Client: The site on the MO25-like protein At5g47540 is mostly helical, with greasy side chains lying among charged and polar ones. How can a nanobody cover the former without burying the latter unpartnered?

The target sequence is: MLLDRSNSAVMTRYVSSRDNLMILMNLLRESSKSIQIEAFHVFKLFAANQHKPLDIVSILVANRSKLLRLFADFKLDKEDEQFEADKAQVVREIATLEPKEGP

The starting nanobody, numbered sequentially rather than by an antibody scheme, is: QVQLQESGGGLVQAGGSLRLSCAASGSISNSNFLGWYRQAPGKQRELVAAILFFGITLYANSVKGRFTISRDNAANTVYLQMNSLKPEDTAVYYCNVKETRLGGDIYDYWGQGTQVTVSS

Predicted structure:
């Protein structure tokens, strides 16, 4: 997967999309570990967005316990220090995410 | 509603190549997920390759480096170029489009499937 940093405005649009998040969360539950790993690397972009729209926050909060359980079960066959660090950061972000007041 | 039709399957010797095509009845330019799945006899259907939003592509490890997914939005067609084929690639290959529905569920559109058989 290759993300071009010259497309940061486009990337922000994609990580603000409810539909994209829903598809990605579906892929995180695929039976293939390699697909799950690829999906996780894309999911990190949603978690890293510091200006999450209300509907993104709502979906993440509503699915918090499912996501945390999924990540707790998500282990590589061999040790990968960077992967574990990334996973810990994503888990921390999801675990501490606060519901936003709706309109 | 999207209808999907695969083509390009067949019998090929190990080491050979095939190109699968999936023609869609509607525009795929707004689709957030275009994928190829496969199912061998007695096995679960598995995702082989996908194009997501932002042009992101995903591949199963078993095909990475050998298969390439692509799309032609003007032709409303998704392709799977399969190189260096192995007998374990033998399966029915299905084109898939995923769409979100009201209420947040994922709805899958499937083609009829095309058989790929790789002889040793």
């Amino acid at each position: 997967m290759l993300l071009d940093r010259s497309n940061s405005a486009v990337m922000t649009r994609y990580v603000s999309s409810r539909d994209n998040l829903m598809i990605l969360m579906n892929l995180l539950r695929e039976s293939s570990k390699s697909i799950q790993i690829e999906a996780f690397h894309v999911f990190k972009l949603f978690a890293a967005n510091q200006h999450k729209p209300l509907d993104i926050v709502s979906i993440l909060v509503a699915n918090r316990s499912k996501l945390l359980r999924l990540f707790a079960d998500f282990k590589l066959d061999k040790e990968d220090e960077q992967f574990e660090a990334d996973k810990a950061q994503v888990v921390r972000e999801i675990a501490t995410l606060e519901p936003k007041e709706g309109p | 509603q999207v209808q999907l039709q695969e083509s390009g399957g067949g019998l090929v010797q190990a080491g050979g190549s095939l190109r699968l095509s999936c023609a869609a009845s509607g525009s795929i330019s707004n689709s957030n997920f275009l994928g190829w799945y496969r199912q061998a006899p007695g096995k679960q259907r598995e995702l082989v390759a996908a194009i997501l939003f932002f042009g992101i592509t995903l591949y199963a490890n078993s095909v990475k480096g050998r298969f390439t997914i692509s799309r032609d939005n003007a032709a409303n067609t998704v392709y799977l170029q399969m190189n260096s084929l192995k007998p374990e690639d033998t399966a029915v290959y299905y084109c898939n489009v995923k769409e979100t529905r009201l209420g947040g569920d994922i709805y899958d559109y499937w083609g009829q499937g095309t058989q790929v058989t790789v002889s040793s």

Consultant: It has to match shape and chemistry patch by patch. All the structures and binding effects I describe are computed predictions, not measurements. We compare each design with the baseline, meaning the best design so far.

Client: Take K98L. The binder's Lys98, in CDR3, only grazes the target's Ile23, Asn26 and Leu27. Does this variant lose predicted affinity?

Consultant: Yes, affinity is predicted to drop, so the baseline stays. The variant has no reliable docked arrangement. Leucine looks suited to those greasy neighbours, and lysine's faint contacts don't explain the loss.

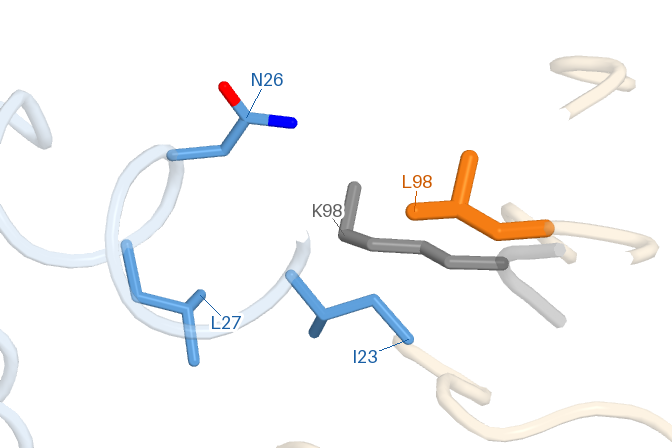
K98L is shown near the target's Ile23, Asn26 and Leu27, with the old side chain gray, the new one orange and target residues blue. Here and below, any dashes link polar atoms that lie close in one sampled model; some don't hold up in repeat predictions, and the text doesn't count them.

Client: In CDR1, Asn32 hydrogen-bonds to the target's Asn20, while Tyr59 in CDR2 brushes its Ser34, Ile35 and Glu38. Would N32L/Y59I disrupt modelled binding?

Consultant: Yes, modelled binding suffers, and we keep neither replacement. The complex becomes uncertain. Leucine cannot make asparagine's side-chain hydrogen bond, which may matter, but Y59I could also be responsible.

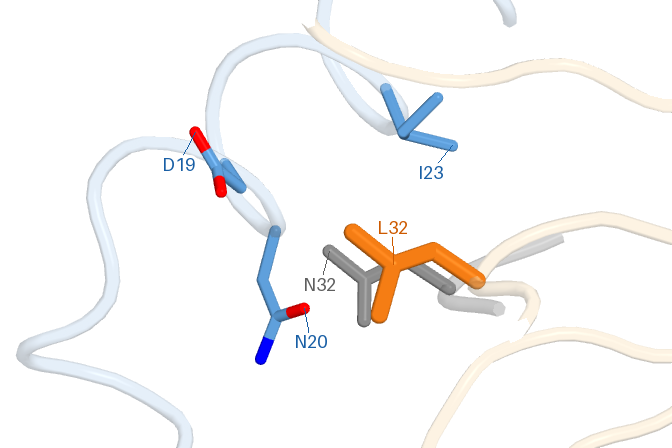
N32L is shown beside the target's Asp19, Asn20 and Ile23.

Client: N32Y alone changes that same partner of the target's Asn20. Would it be expected to bind weaker than the baseline, or stronger?

Consultant: Weaker, most likely, with no dependable placement on the target. Tyrosine can hydrogen-bond, but at a much longer reach. Both results at this position suggest that a compact polar side chain fits best, and Asn32 stays.

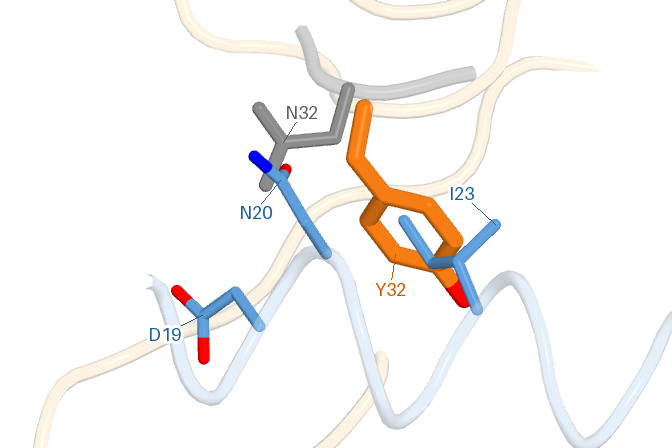
N32Y, laid onto the baseline's pose, is shown with the target's Asp19, Asn20 and Ile23.

Client: Leu58 in CDR2 rests against the target's Glu38, and Ile106 in CDR3 against its Met22, Ile23 and Asn26. Does L58R/I106L lose computed affinity?

Consultant: Yes, computed affinity falls, so the pair is dropped. Arginine beside glutamate might promise a salt bridge, but no trustworthy structure emerges to show one. This design cannot tell us which replacement is at fault.

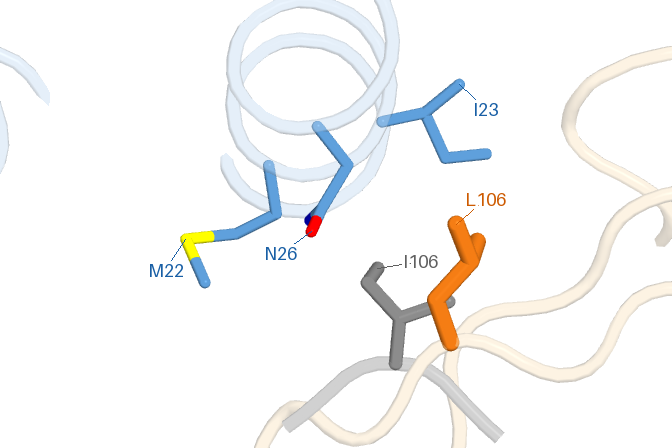
I106L is shown against the target's Met22, Ile23 and Asn26.

Client: Would K98N disrupt predicted binding? It replaces the lysine that skims the target's Ile23, Asn26 and Leu27.

Consultant: Yes, the prediction is weaker binding, without a settled binding mode. Greasy and polar substitutes both fall short, so lysine's length or charge may matter. We retain it.

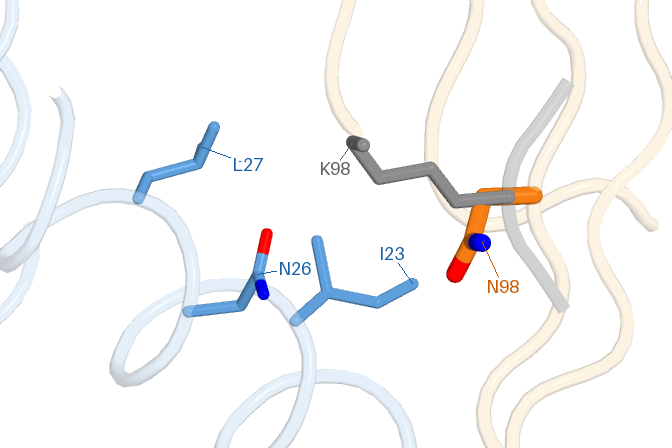
K98N, overlaid on the baseline's pose, is shown near the target's Ile23, Asn26 and Leu27.

Client: Thr100 in CDR3 sits against the target's Asp19 and hydrogen-bonds to it. Would T100H be predicted to bind weaker or stronger?

Consultant: Weaker, most likely, and the baseline holds. Histidine can also donate a hydrogen bond, yet the variant cannot be placed with confidence. Its ring may be too bulky for a spot that accommodates a small, branched side chain.

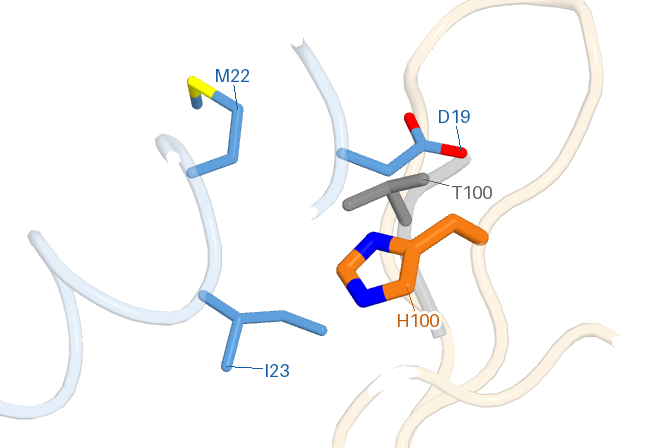
T100H, laid onto the baseline's pose, is shown with the target's Asp19, Met22 and Ile23.

Client: Phe33 in CDR1 lies on the target's Ile23 and Leu27. Does F33T lose modelled affinity?

Consultant: Yes, modelled affinity is lost and the docking becomes unreliable. Threonine is smaller and more polar, so it probably covers this hydrophobic patch poorly. Phe33 remains.

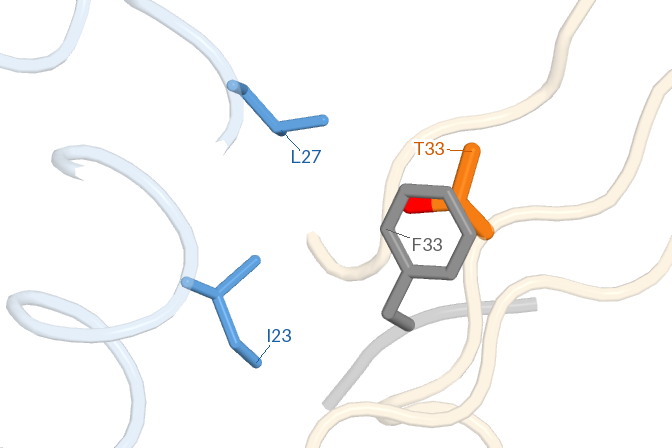
F33T is shown facing the target's Ile23 and Leu27.

Client: Gly103 in CDR3 has only a glancing contact with the target's Arg18. Would G103R disrupt predicted binding?

Consultant: No, predicted binding looks undisturbed. The arginine is just as loosely engaged with Arg18, and can presumably point into solvent, away from the like charge. With no clear gain, it is not carried forward.

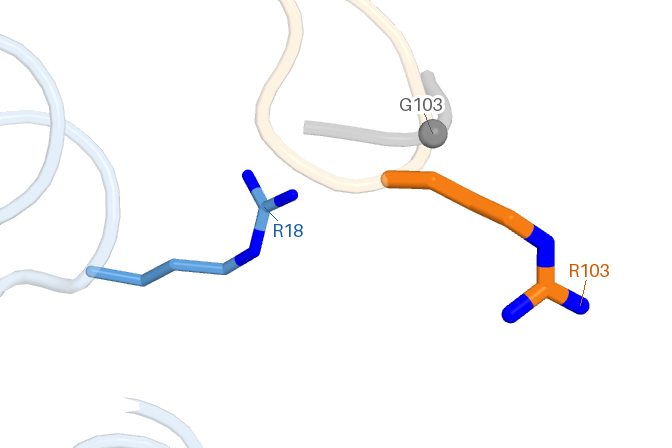
G103R is shown near the target's Arg18.

Client: Phe53 in CDR2 nestles against the target's Tyr14, Asn20, Val42 and Phe46. Would F53R be expected to bind weaker or stronger?

Consultant: Much stronger, most likely, and it becomes the baseline. Arg53 keeps Tyr14 and Asn20 but gives up Val42 and Phe46. The binder's Phe54 shifts from the target's Leu3 and Met11 to its Arg13, while the binder's Ile56 gains Tyr14 and its Thr100 gains Ile23. Arginine's flat, charged tip may suit an aromatic and polar pair of neighbours, though the resettling around it could contribute too.

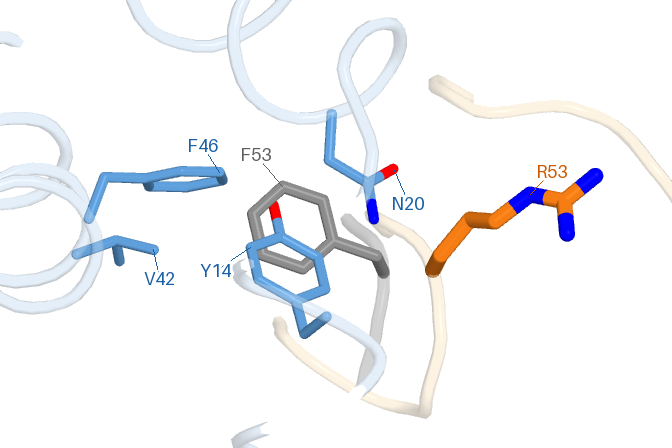
F53R is shown among the target's Tyr14, Asn20, Val42 and Phe46.

Client: Gly55 in CDR2 makes a backbone-to-backbone hydrogen bond with the target's Met1. Does G55F lose predicted affinity?

Consultant: Yes, the predicted loss is large, so glycine stays. Phe55 makes no lasting contact with the target, and the hydrogen bond disappears. Glycine permits backbone angles and close approaches that other residues resist, and this loop may need that freedom.

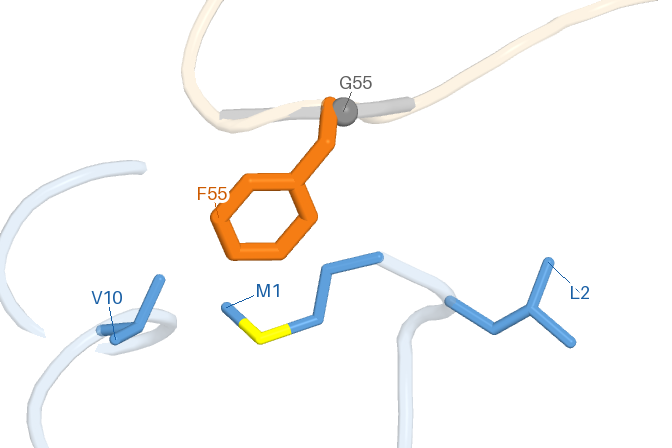
G55F is shown with the target's Met1, Leu2 and Val10.

Client: Would G55D/K98F disrupt modelled binding? Gly55 has that bond to the target's Met1, and Lys98 now leans on its Ile23.

Consultant: Yes, modelled binding is badly disrupted, leaving no credible complex, and both are discarded. Each position has already resisted other replacements, so either could account for this.

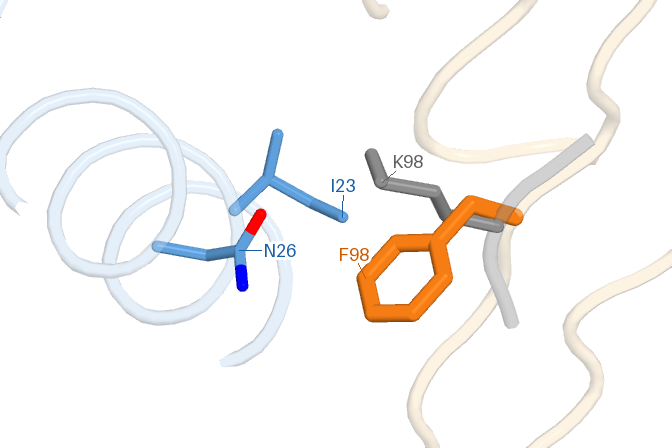
K98F, overlaid on the baseline's pose, is shown beside the target's Ile23 and Asn26.

Client: L58Y changes the leucine lying against the target's Glu38. Is the prediction weaker binding or stronger?

Consultant: Much weaker, most likely, with no well-defined position on the target. Leucine stays. Tyrosine, like the arginine earlier, is longer and may crowd this helix or the neighbouring Lys64, a framework residue of the binder that forms a salt bridge with Glu38.

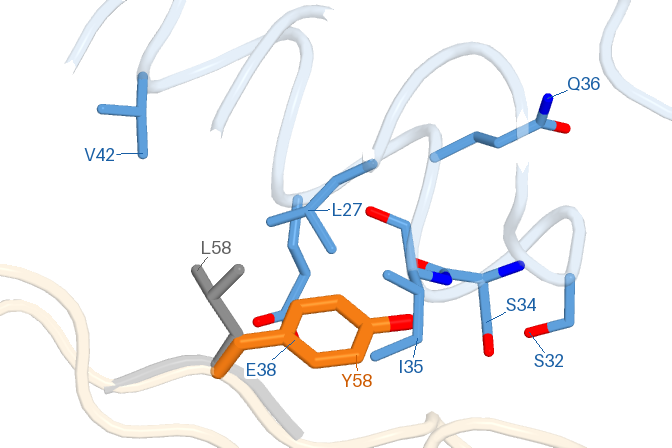
L58Y, laid onto the baseline's pose, is shown with the target's Leu27, Ser32, Ser34, Ile35, Gln36, Glu38 and Val42.

Client: Arg101 in CDR3 just reaches the target's Arg18. Does R101G lose computed affinity?

Consultant: No, it gains computed affinity and becomes the baseline. Gly101 only brushes the target's Arg18 and Met22, but the binder's Leu102 gains a backbone hydrogen bond to Arg18. Meanwhile the binder's Asn32 loses its bond to Asn20, and its Ile106 slips off Ile23. Removing a positive charge and loosening the loop may let the backbone approach Arg18.

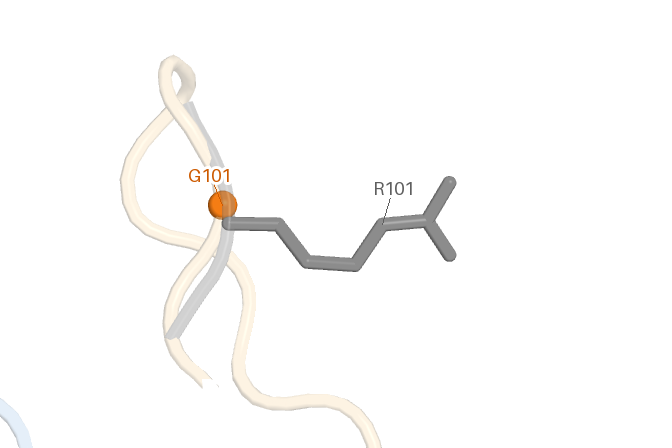
R101G is shown with no target residue close enough to be drawn.

Client: Phe54 in CDR2 lies against the target's Val10, Arg13 and Tyr14. Thr100 hydrogen-bonds to its Asp19 and contacts Asp19, Met22 and Ile23. Would F54E/T100V disrupt predicted binding?

Consultant: No, it enhances predicted binding, and both enter the baseline. Glu54 keeps the ring's neighbours and adds a salt bridge to Arg13. Val100 keeps threonine's packing without the hydrogen bond. Charge pairing and a greasier side chain of similar shape are both plausible benefits, but we cannot divide the credit.

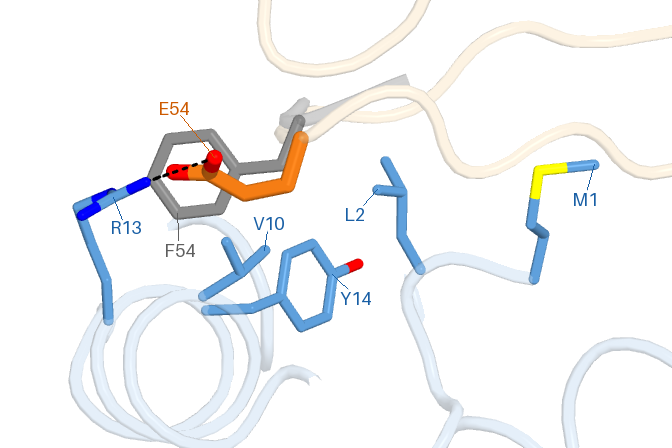
F54E is shown with the target's Met1, Leu2, Val10, Arg13 and Tyr14.

Client: Gly101 now makes its own backbone hydrogen bond to the target's Arg18, and Ile106 rests on its Met22 and Asn26. Would G101R/I106L be modelled to bind weaker or stronger?

Consultant: Probably neither; roughly equal, so the baseline stands. Arg101 loses the hydrogen bond, while Leu106 adds contact with Ile23. The effects may cancel. Leucine seems tolerable here, which casts some suspicion on L58R in the earlier pair.

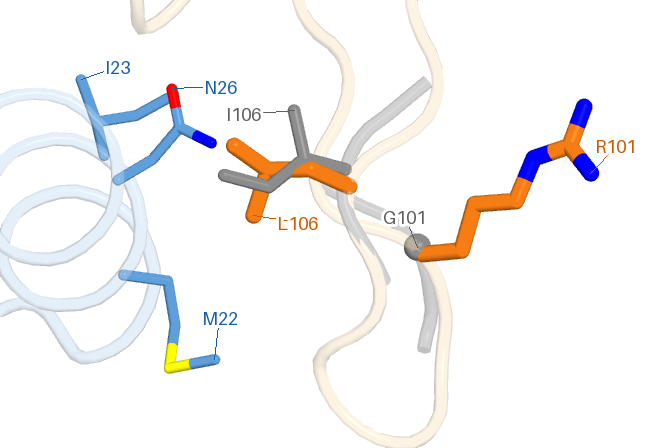
I106L and G101R are shown with the target's Met22, Ile23 and Asn26.

Client: In CDR2, Leu52 now only grazes the target's Tyr14, Ile23, Leu24 and Leu27, and Thr57 its Glu38. Does L52V/T57I lose predicted affinity?

Consultant: Yes, predicted affinity falls sharply, and neither is kept. Val52 no longer reaches Leu24, Ile57 still just skims Glu38, and the binder's Glu54 loses its packing against Arg13. The loop may have shifted, but such small contact changes don't readily explain so large a loss.

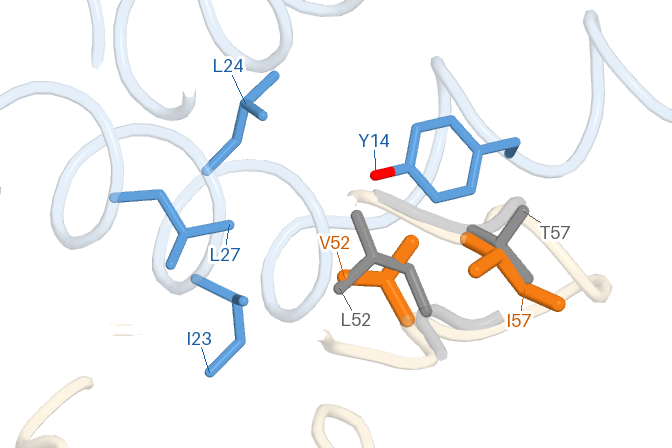
L52V and T57I are shown with the target's Tyr14, Ile23, Leu24 and Leu27.

Client: Phe33 covers the target's Ile23 and Leu27, and Ile106 its Met22 and Asn26. Would F33R/I106T disrupt modelled binding?

Consultant: Yes, modelled binding is severely weakened. Arg33 still lies on Ile23 and Leu27, but Thr106 only brushes Asn26. The binder appears to shift: its Tyr37 hydrogen-bonds to the target's Glu30, its Leu47 meets Glu30 and its Leu52 meets Leu27, while its Arg53 and Glu54 lose their packing on Asn20 and Arg13. Both replacements bring polarity to a greasy patch, and either could be costly.

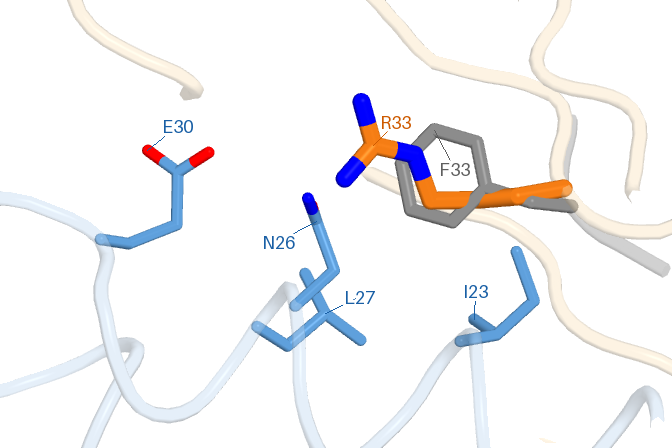
F33R is shown with the target's Ile23, Asn26, Leu27 and Glu30.

Client: Which design comes out best overall?

Consultant: The one carrying F53R/F54E/T100V/R101G. It is predicted to bind far better than the starting nanobody, with a confidently modelled interface in which Asn32 again hydrogen-bonds to the target's Asn20.

Its sequence is: QVQLQESGGGLVQAGGSLRLSCAASGSISNSNFLGWYRQAPGKQRELVAAILREGITLYANSVKGRFTISRDNAANTVYLQMNSLKPEDTAVYYCNVKEVGLGGDIYDYWGQGTQVTVSS

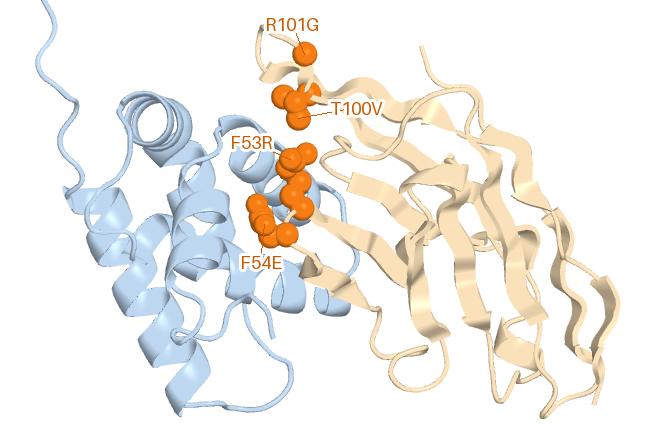
The whole final complex is shown with the target pale blue, the binder pale orange and the side chains that differ from the start as orange spheres.

Client: So what does this target want from a binder?

Consultant: Over the target's Met22, Ile23 and Leu27, the predictions favor hydrophobic cover: the binder's Phe33, a small branched residue at 100, and isoleucine or perhaps leucine at 106, with Lys98 alongside. Around the target's Arg13, Tyr14 and Asn20, they favor charged and polar partners: Arg53 most clearly, Asn32, and probably Glu54. The target's Arg18 is best met by the CDR3 backbone, with glycine at 101. By the target's Glu38, they favor keeping Leu58 and the Lys64 salt bridge.

They argue against bulk at binder positions 32, 58 and 100, polar residues at 33, and replacing Gly55 or Lys98. Even lightly touching residues deserve care, as the combined change at 52 and 57 shows.